# Shaping a nanobody against a STAS/SEC14 domain protein

An isoleucine projects from a helix of the target, a STAS/SEC14 domain-containing protein from Polyangiaceae, and a tryptophan, an alanine and a histidine of the starting nanobody close around it. All structures and binding outcomes here are predicted by computer, not measured.

Target sequence: MTMGRREPRGLDPGDAPPSTARPARTLQLGAHHVELEDPDTCTVRFGGDLDERDVALILDAFEAFAITRERAYLLIDLATIGRITPGARRLSGMRQLPPQYAGLTLFGGTFEQQLVAKLATMAGWLLRGRALGKPKPVCVDRERDARAWVAAQRAKR

Starting nanobody: QVQLQESGGGLVQPGGSLRLSCAASGFTFSDYAMSWVRQAPGEGREWVSAIRHYDGNTIYADSVKGRFTIARDNVKNTLYLLMDSLKSDDTAVYYCARHVIDVSVQTVSKIWGQGTQVTVSS

This is the structural model for those sequences.
Amino acid sequence: MTMGRREPRGLDPGDAPPSTARPARTLQLGAHHVELEDPDTCTVRFGGDLDERDVALILDAFEAFAITRERAYLLIDLATIGRITPGARRLSGMRQLPPQYAGLTLFGGTFEQQLVAKLATMAGWLLRGRALGKPKPVCVDRERDARAWVAAQRAKR
Amino acid sequence: QVQLQESGGGLVQPGGSLRLSCAASGFTFSDYAMSWVRQAPGEGREWVSAIRHYDGNTIYADSVKGRFTIARDNVKNTLYLLMDSLKSDDTAVYYCARHVIDVSVQTVSKIWGQGTQVTVSS
Repeated sequence: MTMGRREPRGLDPGDAPPSTARPARTLQLGAHHVELEDPDTCTVRFGGDLDERDVALILDAFEAFAITRERAYLLIDLATIGRITPGARRLSGMRQLPPQYAGLTLFGGTFEQQLVAKLATMAGWLLRGRALGKPKPVCVDRERDARAWVAAQRAKR
Repeated sequence: QVQLQESGGGLVQPGGSLRLSCAASGFTFSDYAMSWVRQAPGEGREWVSAIRHYDGNTIYADSVKGRFTIARDNVKNTLYLLMDSLKSDDTAVYYCARHVIDVSVQTVSKIWGQGTQVTVSS
């Protein structure tokens, strides 16, 4: 019964051609985690303060998820975010996302958290995303609204 | 032990062509998505192209679409980047990368090669 760890192979059901029926899978990244949902959705949930290393881990996970898809959306749940360090803000604006990146939405949190987080993500959009035709980051109140936004983006292709 | 070794870089004139190779060893090459990334002097690393492992589908950054072609040879365990219509902006060190995300073992990693220099002199 002990399936020892193996090098990922593409033979795991998670590595098979994408299916919209698969349930979300959770990857813990320090105090934070990401929920990976086929075919195209990565949701970030925070467990407090966010530093540069945290952002690097989250973006590495998103990149690895996205590179095996036709497109990928990033949903950011602000309910439990803490302080965002200057290094985290810089990396968020500097890190080039893969071409499969299709949009970003933020939800939850207080008005102040949404404002800070929107400003941080807007920097990346202004630096690169606008010129590449990516949609502007969107803040919404609830997760269901974020998911409705993603559904609307999928309908556009 | 996992190893990636790039080769095929060099000096080329604008409009010229190069083929980069990335020899992979120490892992089952056909099981992994692979990519090319580049870093120009004084710049951060820029994603260039990727190829999926299970269907071979290819994806390119807008800056290289129509000029670069990524390919993999699972028999030779080698990743390729064919670069045509090279421009001065393509001057960079080019790296191949292996991407891993596996939730069952809680692993996210990216393994890089040592890089190969491409210089487009104008």

Numbering runs sequentially along each chain, without an antibody scheme, making that isoleucine target Ile67. Mutations are always in the nanobody. Each mutant is compared with the reference, the best design so far.

## Polar contacts around the helix

R52Y/K110R changes Arg52, which packs against target Thr68 and hydrogen-bonds to its backbone, and Lys110, which forms a salt bridge with target Glu63 near the like-charged target Arg95. Predicted affinity decreases sharply, and no reliable binding pose emerges. Tyrosine may not reproduce arginine's flexible reach, though either mutation could be responsible.

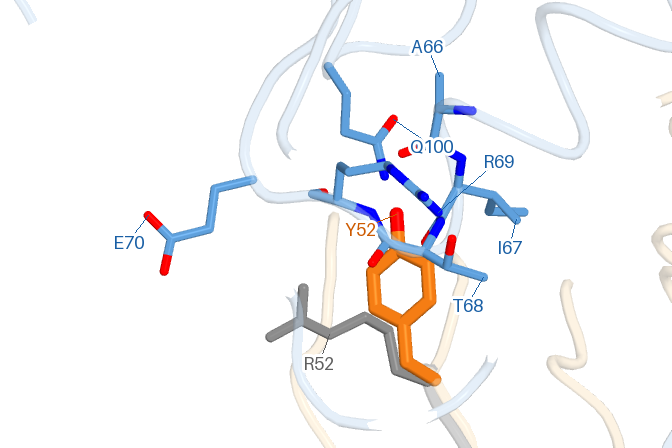
R52Y overlaid on the reference pose near target Ile67, Thr68 and Glu70, with the old side chain gray, the new one orange and target residues blue. Here and below, any dashes link polar atoms that lie close in one sampled model; a bond that most other predictions lack is treated as absent in the text.

Y32F/K110L replaces the same lysine along with Tyr32, which rests on target Pro8 and hydrogen-bonds to its backbone. The modelled interaction gets much weaker. The pose is uncertain, but removing both a hydroxyl and a charge plausibly costs two polar contacts.

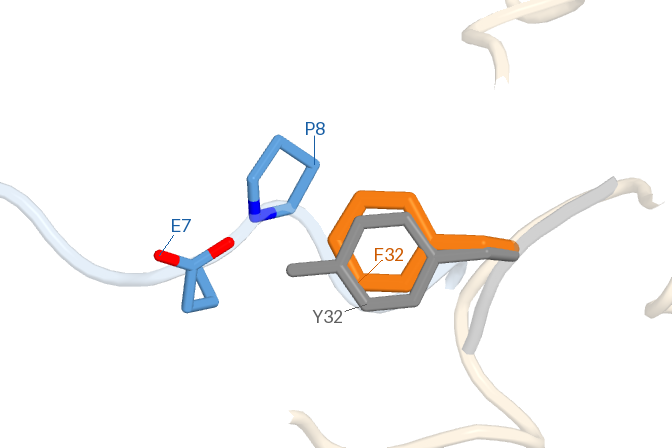
Y32F superimposed on the reference pose beside target Glu7 and Pro8.

## CDR3 between strand and helix

In V100Y/V103F, the outgoing valines contact target Pro8 and Arg25, respectively. Predicted affinity increases, and this mutant becomes the reference. Phe103 spreads across target Arg25, Thr26, Leu27 and Leu36, while Tyr100 only grazes target Ala64. Nearby contacts rearrange, with binder Val108 trading target Leu27 for Leu57. The ring's broader coverage of the strands is the likeliest benefit, although neither mutation is tested alone.

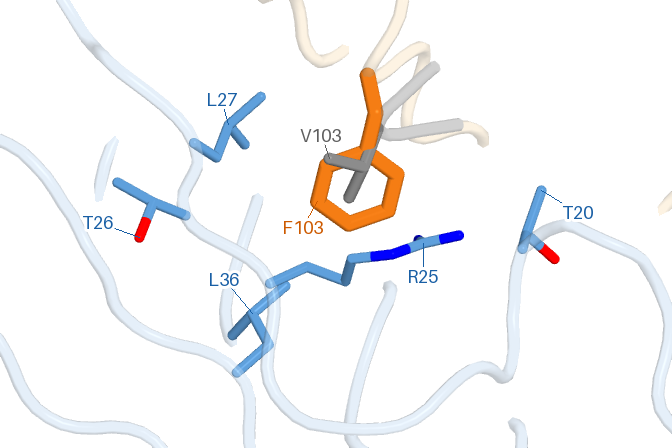
V103F beside target Arg25, Thr26, Leu27 and Leu36.

N57W/V108M alters Asn57, which has no steady partner, and Val108, which sits against target Leu57, Asp60 and Ala61. The pair is predicted to be strongly deleterious. No dependable complex results, perhaps because one or both larger side chains crowd the interface.

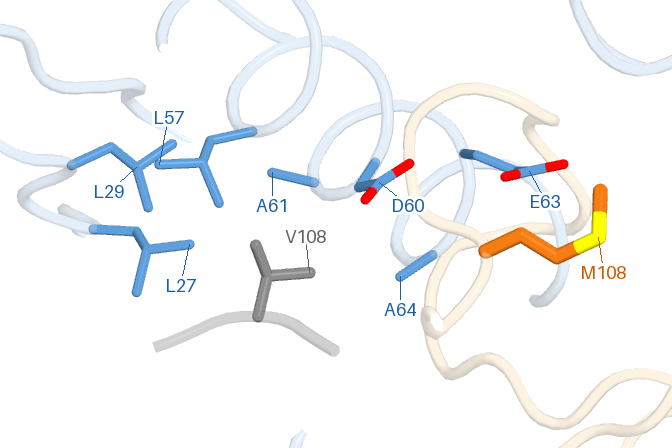
V108M overlaid on the reference pose near target Leu57, Asp60 and Ala61.

D102E/Q106D lengthens Asp102, which skims target Leu27, and replaces Gln106, which lies along target Leu27 and Gln28. Predicted affinity falls steeply, leaving the pose unresolved. A short, charged aspartate may be costly to bury beside the target's leucine.

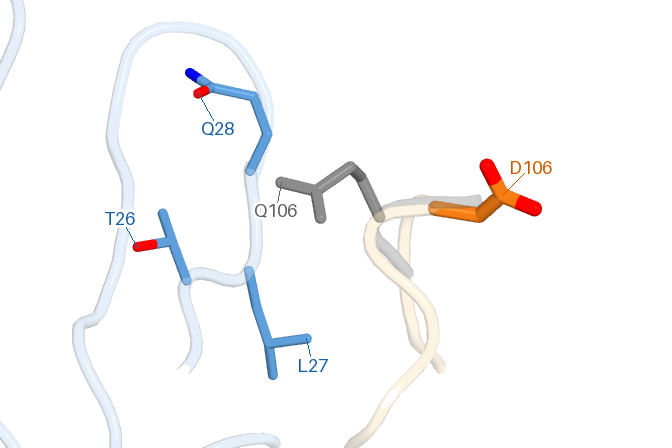
Q106D next to target Thr26, Leu27 and Gln28.

T107R/V108L changes Thr107, in marginal contact with target Leu27, and the helix-facing Val108. Modelled binding is much weaker. The nanobody shifts, and Leu108 retains only target Asp60, while Arg107 adds little. Binder Lys110 gains a salt bridge to target Asp60, but binder Trp47 loses target Ile67 and strand packing thins. Together with the methionine mutant, this suggests that position 108 suits a compact side chain.

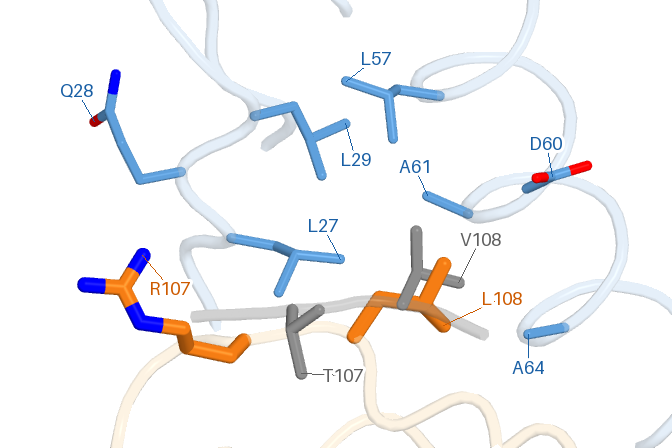
T107R/V108L among target Leu27, Leu57, Asp60 and Ala61.

## The helix end and the strand surface

R52M/Y100F removes the arginine at target Thr68 and the hydroxyl of Tyr100, which lightly touches target Ala64. A large loss of affinity is predicted, with no trustworthy pose. Methionine's side chain cannot donate arginine's hydrogen bond, which may contribute.

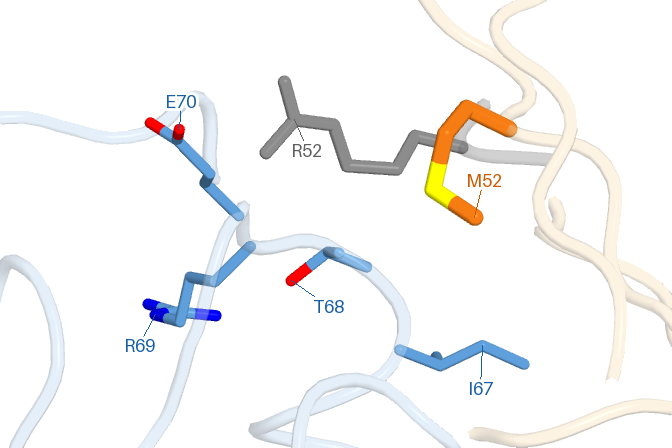
R52M near target Ile67, Thr68, Arg69 and Glu70.

Y100R/F103S exchanges that loosely engaged tyrosine and the phenylalanine covering the target's strands. The modelled interaction weakens greatly, and the nanobody cannot be placed with confidence. Serine probably leaves the surface around target Leu27 and Leu36 uncovered, though the arginine may also interfere.

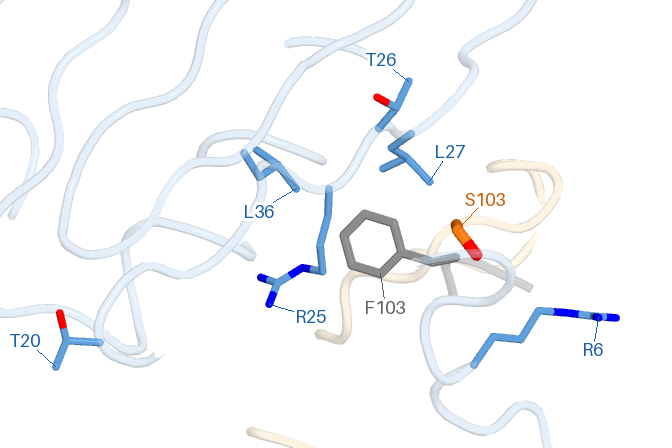
F103S facing target Arg25, Thr26, Leu27 and Leu36.

R52Y/F103I alters both the contact with target Thr68 and the ring on the strands. It is predicted to be highly deleterious, again without a settled pose. Isoleucine stays hydrophobic but lacks a broad face, and the recurrence of R52Y in a poor mutant hints that arginine matters at position 52.

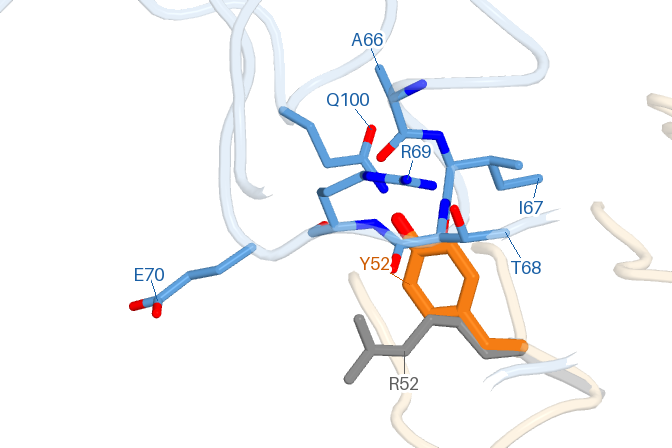
R52Y laid onto the reference pose near target Ile67, Thr68 and Glu70.

F103E/Q106S changes two strand contacts, Phe103 over target Arg25 and its neighbours, and Gln106 on target Leu27 and Gln28. Predicted affinity decreases. Glu103 packs against target Arg25 and forms a salt bridge with it but gives up the ring's other contacts, while Ser106 keeps glutamine's partners. An ion pair seems an inadequate substitute for broad packing here.

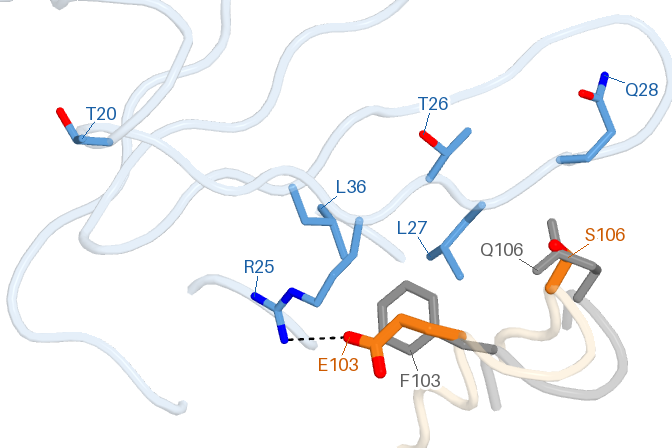
F103E/Q106S along target Arg25, Thr26, Leu27 and Gln28.

R52M/Q106K replaces the arginine at target Thr68 and the glutamine on the strand. Computed binding drops markedly, and no clear pose remains. The arginine's loss could account for this, so the lysine's own effect is unknown.

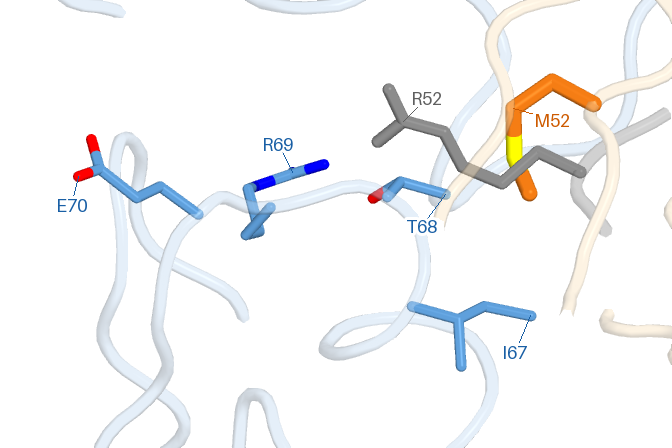
R52M beside target Ile67, Thr68 and Glu70.

## The loops flanking the helix

The reference still carries only V100Y/V103F. On it, N57R/Y100S changes the unpartnered Asn57 and the tyrosine that brushes target Ala64. The pair is predicted to be beneficial and is carried forward. The pose shifts, Arg57 forms a salt bridge with target Glu70, and Ser100 remains at the edge of target Ala64. The new charge pair may help, as may the room freed by serine.

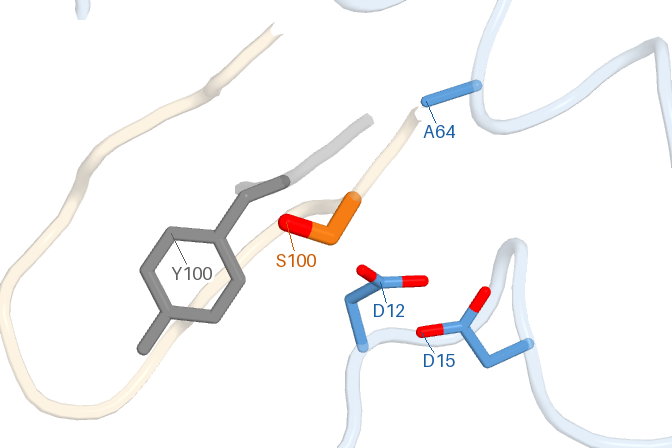
Y100S with target Asp12, Asp15 and Ala64.

I59A/V105R trims Ile59, which leans on target Pro99 and Gln100, and replaces Val105, which has no lasting contact. The modelled interaction gets stronger, making this the reference. Ala59 scarcely reaches those partners, Arg105 just touches target Pro8, and binder Trp47 gains a hydrogen bond to the backbone of target Gln96. Less bulk might let the framework settle, but the mutated residues' own contacts do not explain the gain.

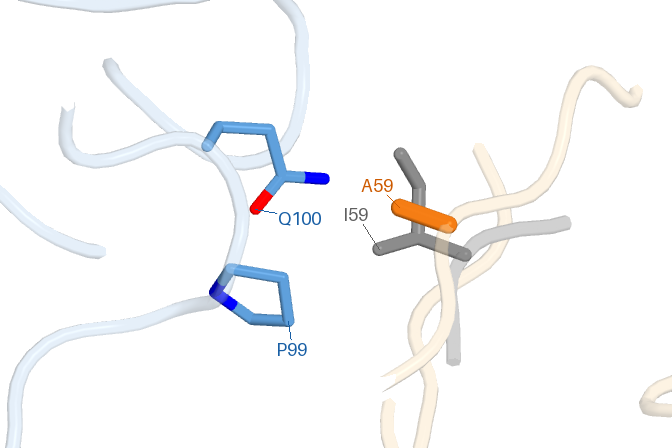
I59A opposite target Pro99 and Gln100.

S104L/T107M enlarges Ser104 and Thr107, which make glancing contact with target Leu11 and Leu27, respectively. Predicted affinity decreases greatly. Without a credible pose the cause is unclear, though extra bulk could disturb the shape of CDR3.

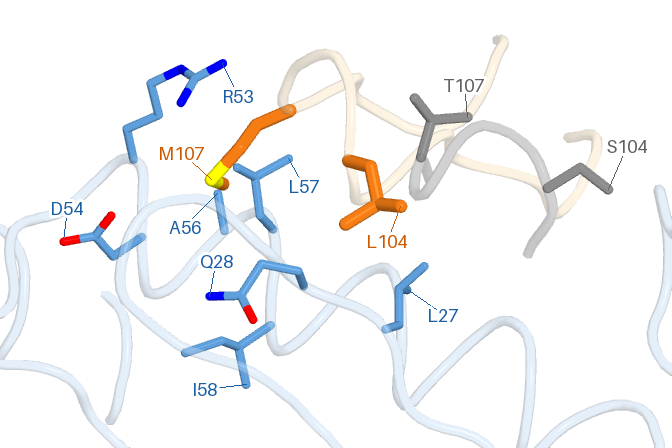
S104L/T107M overlaid on the reference pose near target Leu27, Gln28 and Leu57.

## The target's N-terminal loop

Y32W/K110S changes Tyr32, now resting on target Pro13, and Lys110, now paired with target Asp60 and Glu63. The mutant is predicted to be deleterious. Neither new residue holds a steady contact, and binder Tyr54 loses target Pro17. Lost salt bridges and lost proline packing are both plausible causes.

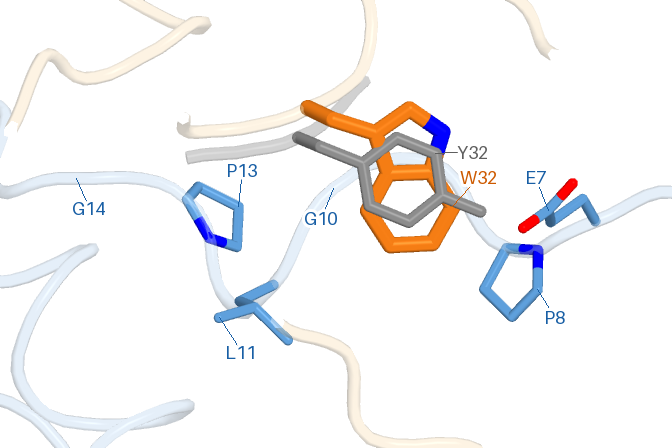
Y32W near target Pro8, Pro13 and Gly14.

A59Y/S100D replaces Ala59, at the fringe of target Pro99 and Gln100, and Ser100, which lies against target Pro13 in this reference. The modelled interaction gets weaker. Tyr59 packs against both its neighbours, but the nanobody shifts, losing contacts with target Pro13 and Pro17 and a hydrogen bond to target Gln96. Local packing may come at the expense of overall fit, and aspartate may suit the acidic target loop poorly.

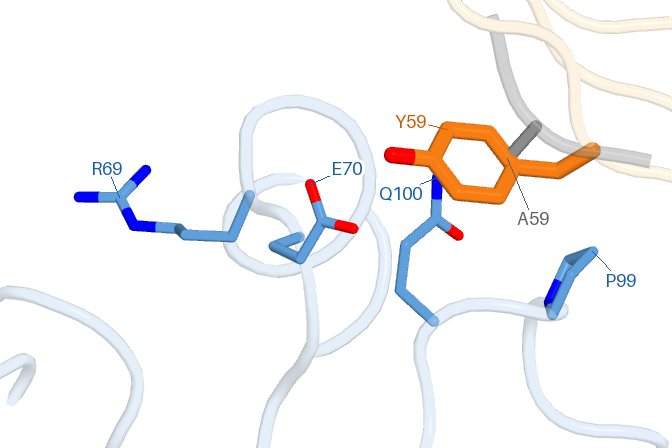
A59Y beside target Glu70, Pro99 and Gln100.

S100W/R105L swaps the serine on target Pro13 and the arginine grazing target Pro8. Predicted affinity declines. Trp100 only skims target Ala64, Leu105 finds no stable partner, and binder Tyr32 also loses target Pro13, although binder Glu46 gains contact with target Gln96. A large residue at position 100 may keep the target's loop from lying close.

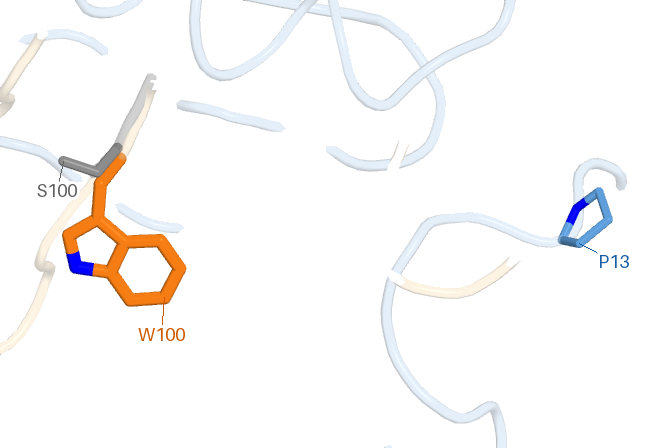
S100W next to target Pro13.

## The interface as a whole

The best-ranked design carries N57R/I59A/V100S/V103F/V105R relative to the start, and its predicted binding is far stronger.

Its sequence: QVQLQESGGGLVQPGGSLRLSCAASGFTFSDYAMSWVRQAPGEGREWVSAIRHYDGRTAYADSVKGRFTIARDNVKNTLYLLMDSLKSDDTAVYYCARHSIDFSRQTVSKIWGQGTQVTVSS

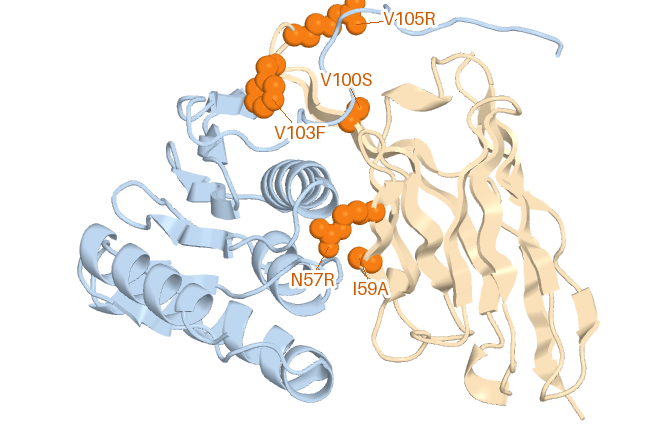
The whole complex, with the target pale blue, the nanobody pale orange and side chains that differ from the start as orange spheres.

The predictions favor a hydrophobic enclosure for target Ile67, built around binder Trp47, Ala50 and His99, with Trp47 also covering the target loop from Gln96 to Pro99. On the strands, they favor a broad aromatic residue at binder position 103, supported by Ile101 and a neutral, hydrogen-bonding Gln106. A compact binder Val108 fits against the helix.

Around this core, the preferred design meets target acids with positive charges: binder Arg57 pairs with target Glu70, Arg98 with target Glu7, and Lys110 with target Asp60 and Glu63. It keeps Arg52 at the end of the target helix and has small residues at positions 59 and 100, which appear to leave room for the target's loops.

The predictions disfavor mutants that replace binder Arg52, Phe103 or Lys110, put a charge at position 106, or add bulk at positions 104, 107 and 108. Because every mutant changes a pair of residues, these preferences for individual positions remain inferences.